# An antibody Fv against an archaeal UPF0033 protein

Our target was a UPF0033 domain-containing protein from an unclassified Candidatus Bathyarchaeota archaeon.

Target sequence: MGDTQSKENVLDVRGTICPYPQLKTKVVLDKLGPGENLKILLDDRESANNIRIVIDQLGDTILETTDEDEEITMLIQKSKRDFKSSLKMKLSE

The site combined a helical surface, including Y20, K24, V27 and K31, with strands and loops carrying D12, R14, D43 and E71.

Starting Fv: VH: QVQLQQSGSELVRPGASVKLSCKASGYTFTSSFMHWVKQRPGQGLEWIGTIYPRSGDTYYDEKFKNKATLTVDTSSSTAFMQLSSLTSEDSAVYFCTRFGKERGEPGIFEYWGQGTLVTVSA VL: QAVVTQESALTTSPGETVTLTCRSSTGAIDDAHEVNWVQEKPDHFFTGLIGDMGFRAPGVPARFSGSLIGHKAALTITGAQTEDESVYFCALSQNNIHVFGGGTKLTVL

In silico complex, binder last:
């Protein structure tokens, strides 16, 4: 019977340009629990590329990207691992 | 310079519909959300909904999902709001506002139309 | 659907620091929310003051600052001036839904 599907988190940053999209993406992802998803709406390919860099650095996963004439959707899954512990140890050296 | 010019006052009967317009100039119309806001006399602001003109995507407050319909005509840089099944509760001033972000900054409700008075009277 | 609550009225004096707050019925306001502040002056003259992450709109005096304090969003006016007498609205957004507060009428005596 109808599923109480995992809540869809949406960040819509259309109409903005760097650096706001990637800064806000990081802040929102930091508030998500492990394995939670974030759908990001964008209208700028440069911002999408910068967000990919942030996602890769955080160790989160890009599940899907669509791009229809710069109407871009990215579906991100928050890592189930504690990536911050790895970064913290690396920086302290 | 950004300008939002709204259509003139409306006097309408209960049960009718009205379509308000908001003509934008001074910015790239398709690159910014257009929001609609209601203000009844002596009361605060109520957000009705928003439209992203490039895609036509719309988002509404639950209270207005069956009341308001937002559309755009990108060739004329004009946003529209249709209010249906009007009642006295719909008598208010309605504003369009651009949620603007031109310089890599977060959006702000920087520019507002002058407002359109809608009066619903038997 | 969230209800956003603000003080209905506050009184301050020129030179004083005053803080207006914005609270959500659904829980704490945090960095995942987008918070905006809008000023209304007489005859429906609206202008945006503060965007998300405390961004001050161009031309807004530096005495206006936005922040998160505890579980609330806050607009602080450091060194209030008589022209700051206005109604101030916060707008809280998440997932493309925005909710305005009822507005705070600030009187500067």
């Amino acid at each position: 019977m109808g599923d109480t599907q995992s809540k869809e988190n949406v960040l819509d940053v259309r109409g903005t340009i760097c650096p706001y999209p990637q800064l806000k993406t990081k802040v929102v992802l930091d508030k998500l629990g492990p394995g939670e998803n974030l759908k990001i709406l964008l209208d700028d390919r440069e911002s999408a590329n910068n967000i990919r860099i942030v996602i890769d650095q955080l160790g989160d996963t890009i599940l899907e990207t669509t791009d229809e004439d710069e109407e871009i959707t990215m579906l991100i899954q928050k890592s189930k691992r504690d990536f911050k512990s790895s970064l913290k140890m690396k920086l302290s050296e | 310079q950004v300008q939002l010019q709204q259509s003139g006052s409306e006097l309408v009967r209960p049960g009718a519909s009205v379509k308000l317009s908001c003509k934008a100039s001074g910015y790239t119309f398709t690159s910014s959300f257009m929001h609609w806001v209601k203000q009844r006399p002596g009361q605060g602001l109520e957000w009705i909904g928003t439209i992203y003109p490039r895609s036509g995507d719309t988002y509404y407050d639950e209270k207005f999902k069956n009341k308001a319909t937002l559309t755009v005509d990108t060739s004329s840089s004009t946003a529209f709001m249709q209010l249906s099944s009007l009642t006295s509760e719909d008598s208010a001033v309605y504003f369009c506002t651009r949620f603007g972000k031109e310089r890599g900054e977060p959006g702000i409700f920087e520019y507002w139309g002058q407002g359109t008075l809608v009066t619903v009277s038997a | 659907q969230a209800v956003v609550t603000q003080e209905s009225a506050l009184t301050t004096s020129p030179g004083e620091t005053v803080t207006l707050t914005c609270r959500s019925s659904t829980g704490a306001i945090d960095d995942a929310h987008e918070v905006n502040w809008v000023q209304e002056k007489p005859d429906h003259f609206f202008t945006g003051l503060i965007g998300d992450m405390g961004f001050r709109a161009p031309g807004v005096p530096a005495r206006f600052s936005g922040s998160l304090i505890g579980h609330k969003a806050a607009l602080t006016i450091t060194g209030a001036q008589t022209e700051d007498e206005s109604v101030y609205f916060c707008a809280l957004s998440q997932n493309n839904i925005h909710v305005f507060g009822g507005g705070t009428k600030l009187t500067v005596l």

Binder residues are labelled heavy or light and numbered sequentially along each chain. Nothing was measured at the bench: every structure and every effect on binding came from a model. Each design was built on the baseline, the best design up to that point.

## 1. Heavy Y52→E, heavy K101→Q, light N95→Q

This variant was predicted to bind far worse, and no reliable pose emerged. Heavy Y52 had packed against target R14 and D43 and hydrogen-bonded to D43, so glutamate plausibly traded a useful ring for charge repulsion. Light N95 had bonded to the backbone of target V10, while heavy K101 had only grazed the target. We could not apportion the blame.

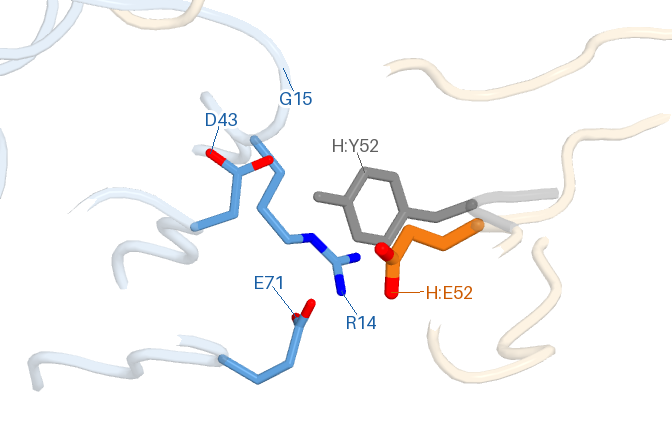
Heavy Y52→E near target R14 and D43, with the old side chain gray, the new one orange and the target blue. Each close-up shows one of several predicted models, with close polar atoms joined by dashes; only those that persist from model to model count as bonds in the text.

## 2. Heavy Y52→W, heavy R54→E, heavy K101→Q

Bearing these replacements, the binder was expected to bind far less strongly. The model could not place it with confidence. Heavy R54 had formed a salt bridge with target E71, which glutamate would likely repel, and tryptophan lacked the hydroxyl of heavy Y52.

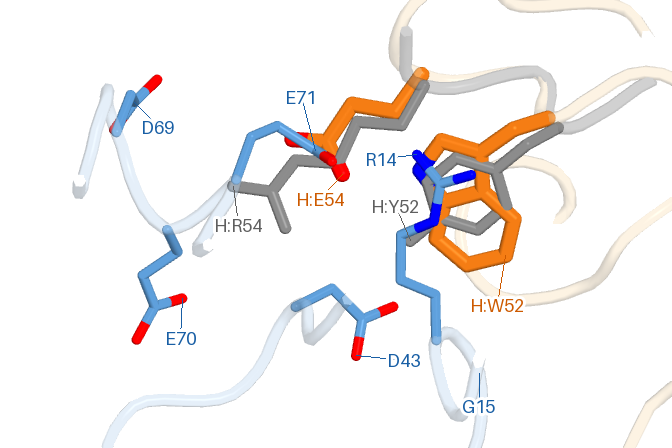
Heavy Y52→W and R54→E near target R14, D43 and E71.

## 3. Heavy F33→H, light A32→E

This pair lost predicted affinity, and its pose was uncertain. Heavy F33 had rested on target D12 and R14, and light A32 on target K31. Both replacements added polarity at packing positions, which may have outweighed any attraction between glutamate and lysine.

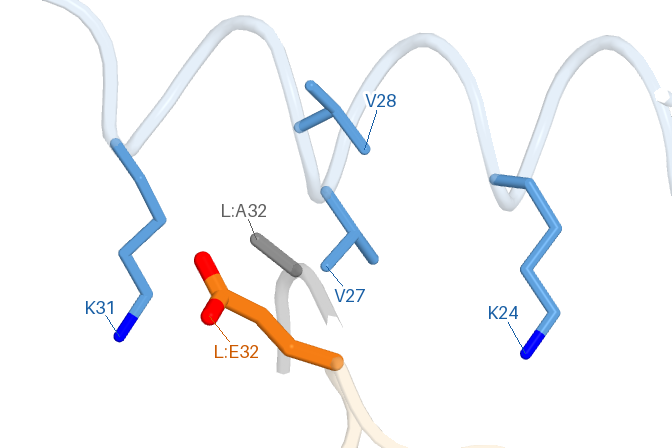
Light A32→E near target V28 and K31.

## 4. Light N95→E

The predicted effect of this replacement was weaker binding. Asparagine had hydrogen-bonded to the backbone of target V10, whereas glutamate only brushed that residue. Contacts shifted elsewhere too, with heavy Y59 switching its hydrogen bond from target R14 to D12. I inferred that light position 95 favored a short amide able to donate a hydrogen bond.

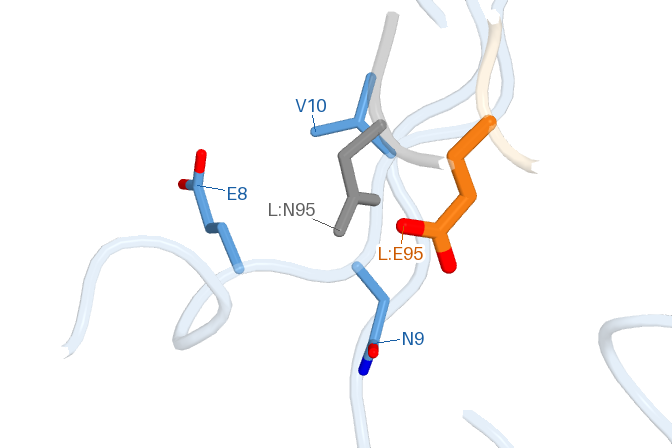
Light N95→E beside target E8, N9 and V10.

## 5. Heavy R54→Q, light D31→Y, light D52→N

This variant was modelled as binding far worse, with no dependable pose. All three replacements removed a charge. Heavy R54 had paired with target E71 and light D52 with target K24, so two salt bridges were forfeited. Tyrosine also added bulk where light D31 had met target V27.

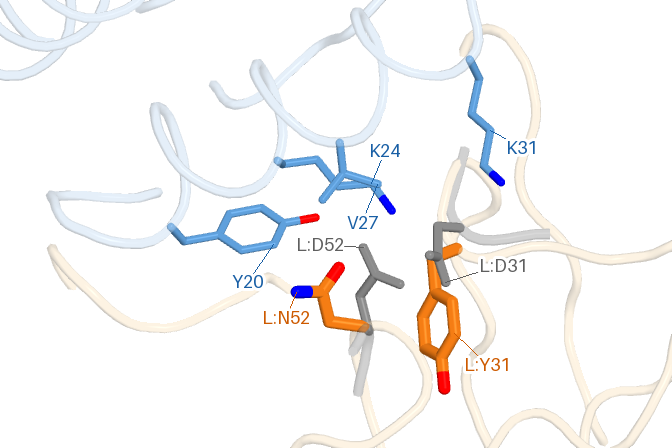
Light D52→N and D31→Y near target Y20, K24 and V27.

## 6. Heavy R54→L, light D31→T, light E34→S

With these replacements, computed binding was far weaker, and the docking was unresolved. Leucine could not keep the salt bridge to target E71. The light chain also lost two acids near target K24, perhaps weakening its attraction to the helix, although light E34 had made little direct contact.

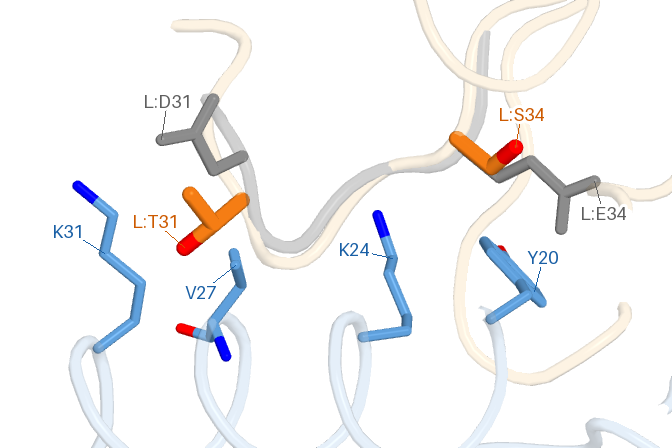
Light D31→T and E34→S near target Y20, K24 and V27.

## 7. Heavy D57→K, light D31→E, light G54→N

This design suffered a large loss of predicted affinity and had no convincing pose. Heavy D57 had formed a salt bridge with target R14, making the charge reversal a natural suspect. Light D31→E kept its charge, and light G54 had had no steady target contact.

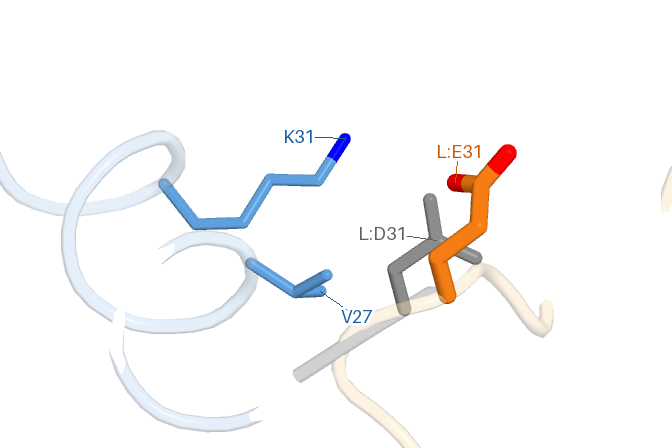
Light D31→E near target V27 and K31.

## 8. Heavy S55→D, heavy K101→R, heavy E102→Y

The expected effect here was far weaker binding, and the model settled on no arrangement. Heavy S55 had hydrogen-bonded to target R14, while the other two residues had only skimmed the target's G15–I17 loop. Those contacts did not explain so large a loss.

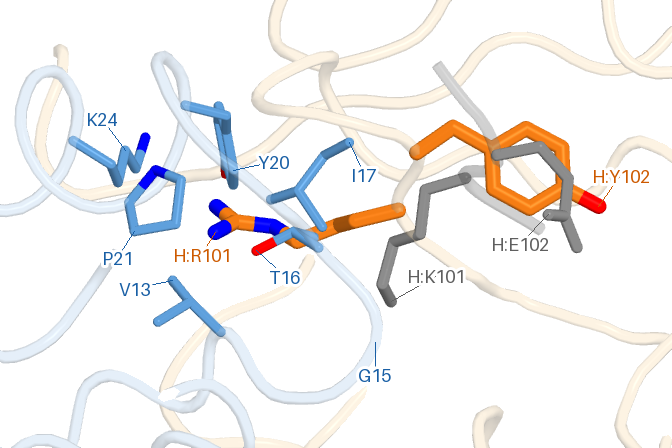
Heavy K101→R and E102→Y near target G15, T16 and I17.

## 9. Heavy Y52→I, light A32→F, light E34→Y

This variant was modelled as binding far worse, again without a trustworthy pose. Isoleucine could not supply the hydrogen bond from heavy Y52 to target D43. The two new light-chain rings may also have crowded the target helix, where a small alanine had sat against K31.

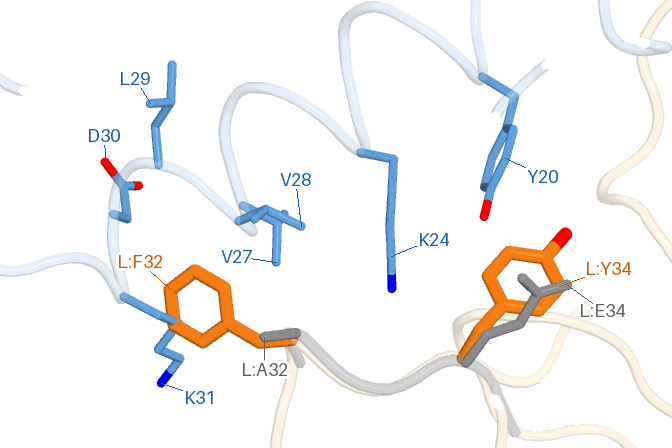
Light A32→F and E34→Y near target Y20, K24 and K31.

## 10. Heavy S31→N, light D31→E

Bearing these replacements, the binder was predicted to bind more strongly, and it became the baseline. Light E31 kept the backbone hydrogen bond to target K24 and the packing on V27, and added packing and a salt bridge with target K31. Heavy position 31 stayed peripheral, so glutamate's extra reach seemed the likelier cause. The same replacement had appeared in design 7, suggesting that its companions caused that loss.

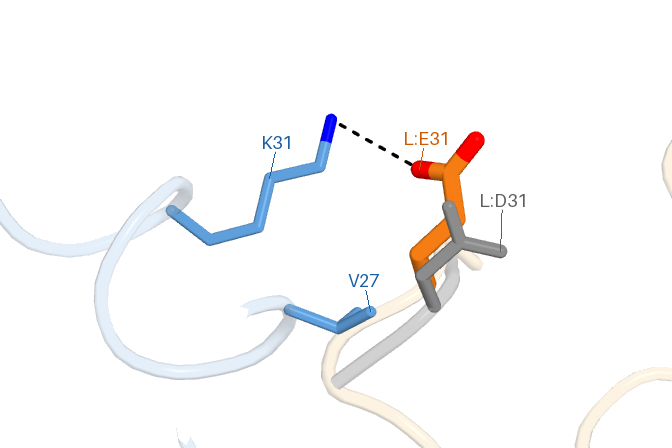
Light D31→E beside target V27 and K31.

## 11. Heavy S55→V, light M53→L, light Q94→Y

This variant gained predicted affinity, and all three replacements were carried forward. Heavy V55 gave up serine's hydrogen bond to target R14 and packed on E71. Light L53 kept methionine's contact with target Y20 and added V27, a good nonpolar partner for leucine. Light Y94 hydrogen-bonded to target N9, where glutamine had made no steady contact, and light N95 gained a bond to the target's E8 backbone. Any of these could have contributed.

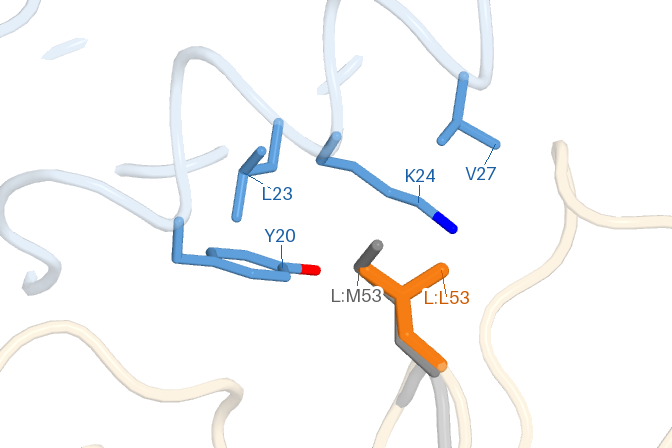
Light M53→L near target Y20, K24 and V27.

## 12. Heavy R54→K, heavy K101→R, light D30→T

The predicted effect was stronger binding, and this design became the baseline. Heavy R54 had engaged target E71 and the D69 backbone; lysine paired with target D43 instead, keeping a positive charge in this acidic patch. Heavy R101 retained packing on target T16 and exchanged packing on G15 for a hydrogen bond to the D12 backbone. Light T30 lay against target K31, as aspartate had. No replacement was isolated.

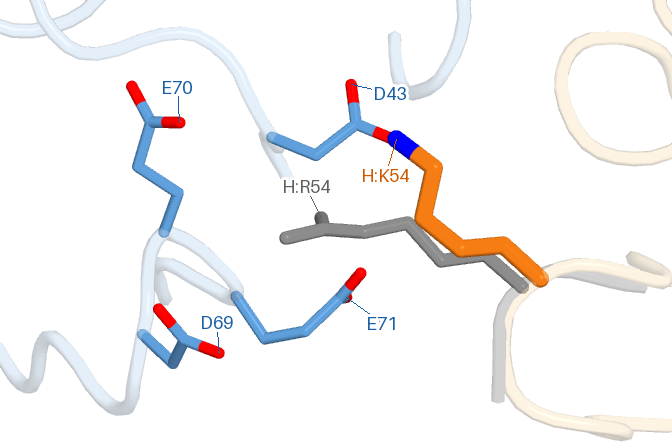
Heavy R54→K among target D43, D69 and E71.

## 13. Heavy Y59→I, heavy G104→R, light E34→Q

This variant was expected to bind far worse, and its placement was unreliable. Isoleucine could not reproduce the hydrogen bond from heavy Y59 to target R14. Heavy G104 had made a backbone-to-backbone hydrogen bond with target Y20, a close approach that arginine might obstruct. Light E34 also lost its charge near target K24.

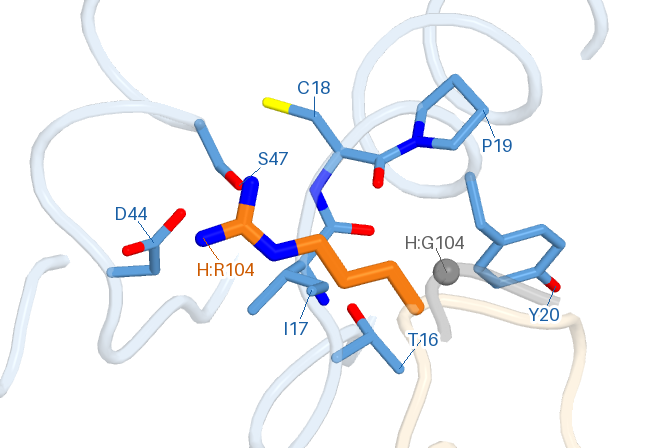
Heavy G104→R near target I17, P19 and Y20.

## 14. Heavy Y52→W, heavy K54→Y

With this pair, predicted binding was far weaker, and no clear pose was found. Both original residues had engaged target D43, heavy Y52 by a hydrogen bond and heavy K54 by a salt bridge. Heavy Y52 had also bonded to the target's G15 backbone. Two bulkier rings probably could not recreate that network.

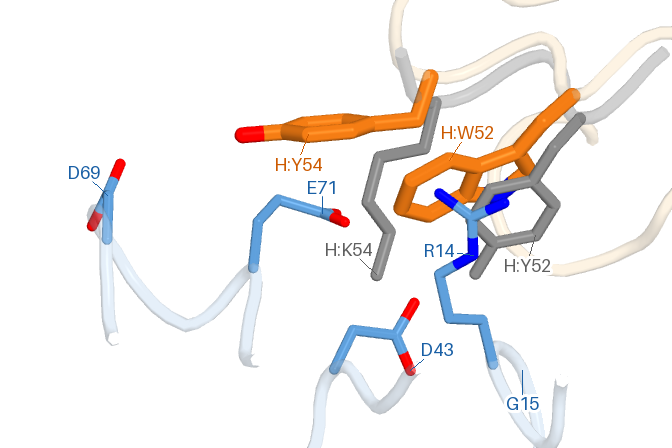
Heavy Y52→W and K54→Y near target R14, G15 and D43.

## 15. Heavy R101→S

This variant gained predicted affinity and was kept. Arginine had bonded to the target's D12 backbone and packed on T16, whereas serine only grazed G15. Meanwhile, heavy Y52 gained packing on target G15, and light L53 on target Y20. Perhaps the smaller residue let its neighbors settle closer, though the contacts did not establish that.

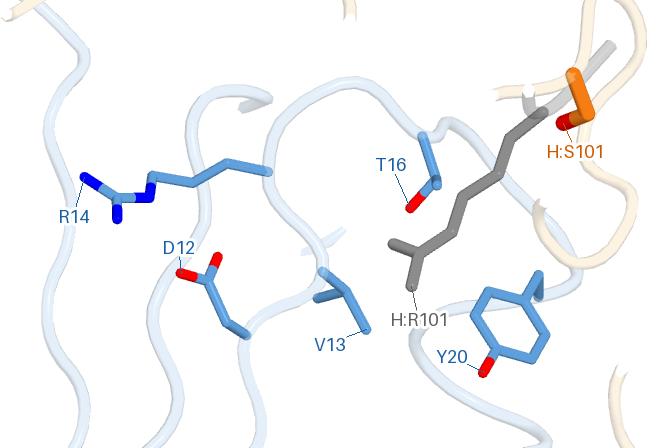
Heavy R101→S near target D12, R14 and T16.

## What the target wanted

Design 15 was the best overall, with a confidently modelled interface and far better predicted binding than the start.

Final Fv: VH: QVQLQQSGSELVRPGASVKLSCKASGYTFTNSFMHWVKQRPGQGLEWIGTIYPKVGDTYYDEKFKNKATLTVDTSSSTAFMQLSSLTSEDSAVYFCTRFGSERGEPGIFEYWGQGTLVTVSA VL: QAVVTQESALTTSPGETVTLTCRSSTGAITEAHEVNWVQEKPDHFFTGLIGDLGFRAPGVPARFSGSLIGHKAALTITGAQTEDESVYFCALSYNNIHVFGGGTKLTVL

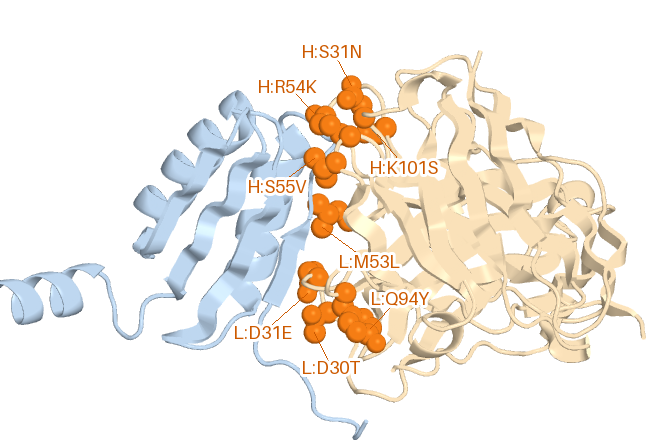
The final complex, with the target pale blue, the binder pale orange and side chains changed from the start as orange spheres.

Around target R14 and D43, the predictions favored tyrosines at heavy 52 and 59, a positive charge at heavy 54 and an acid at heavy 57, with heavy F33 packing on target D12. Along the helix, they favored light E31 and D52 opposite target K31 and K24, a small light A32, and heavy P106 and light L53 against target Y20. Short amides at light 95 and 96 suited the target's E8–D12 stretch, and small residues suited heavy 101 and 104.

The predictions argued against an acid at light 95, removing or reversing the salt-bridging charges, replacing heavy Y52, and adding bulk at close contacts. Only the preferences at light 95 and heavy 101 rested on single replacements; the rest were inferred from combinations and modelled contacts.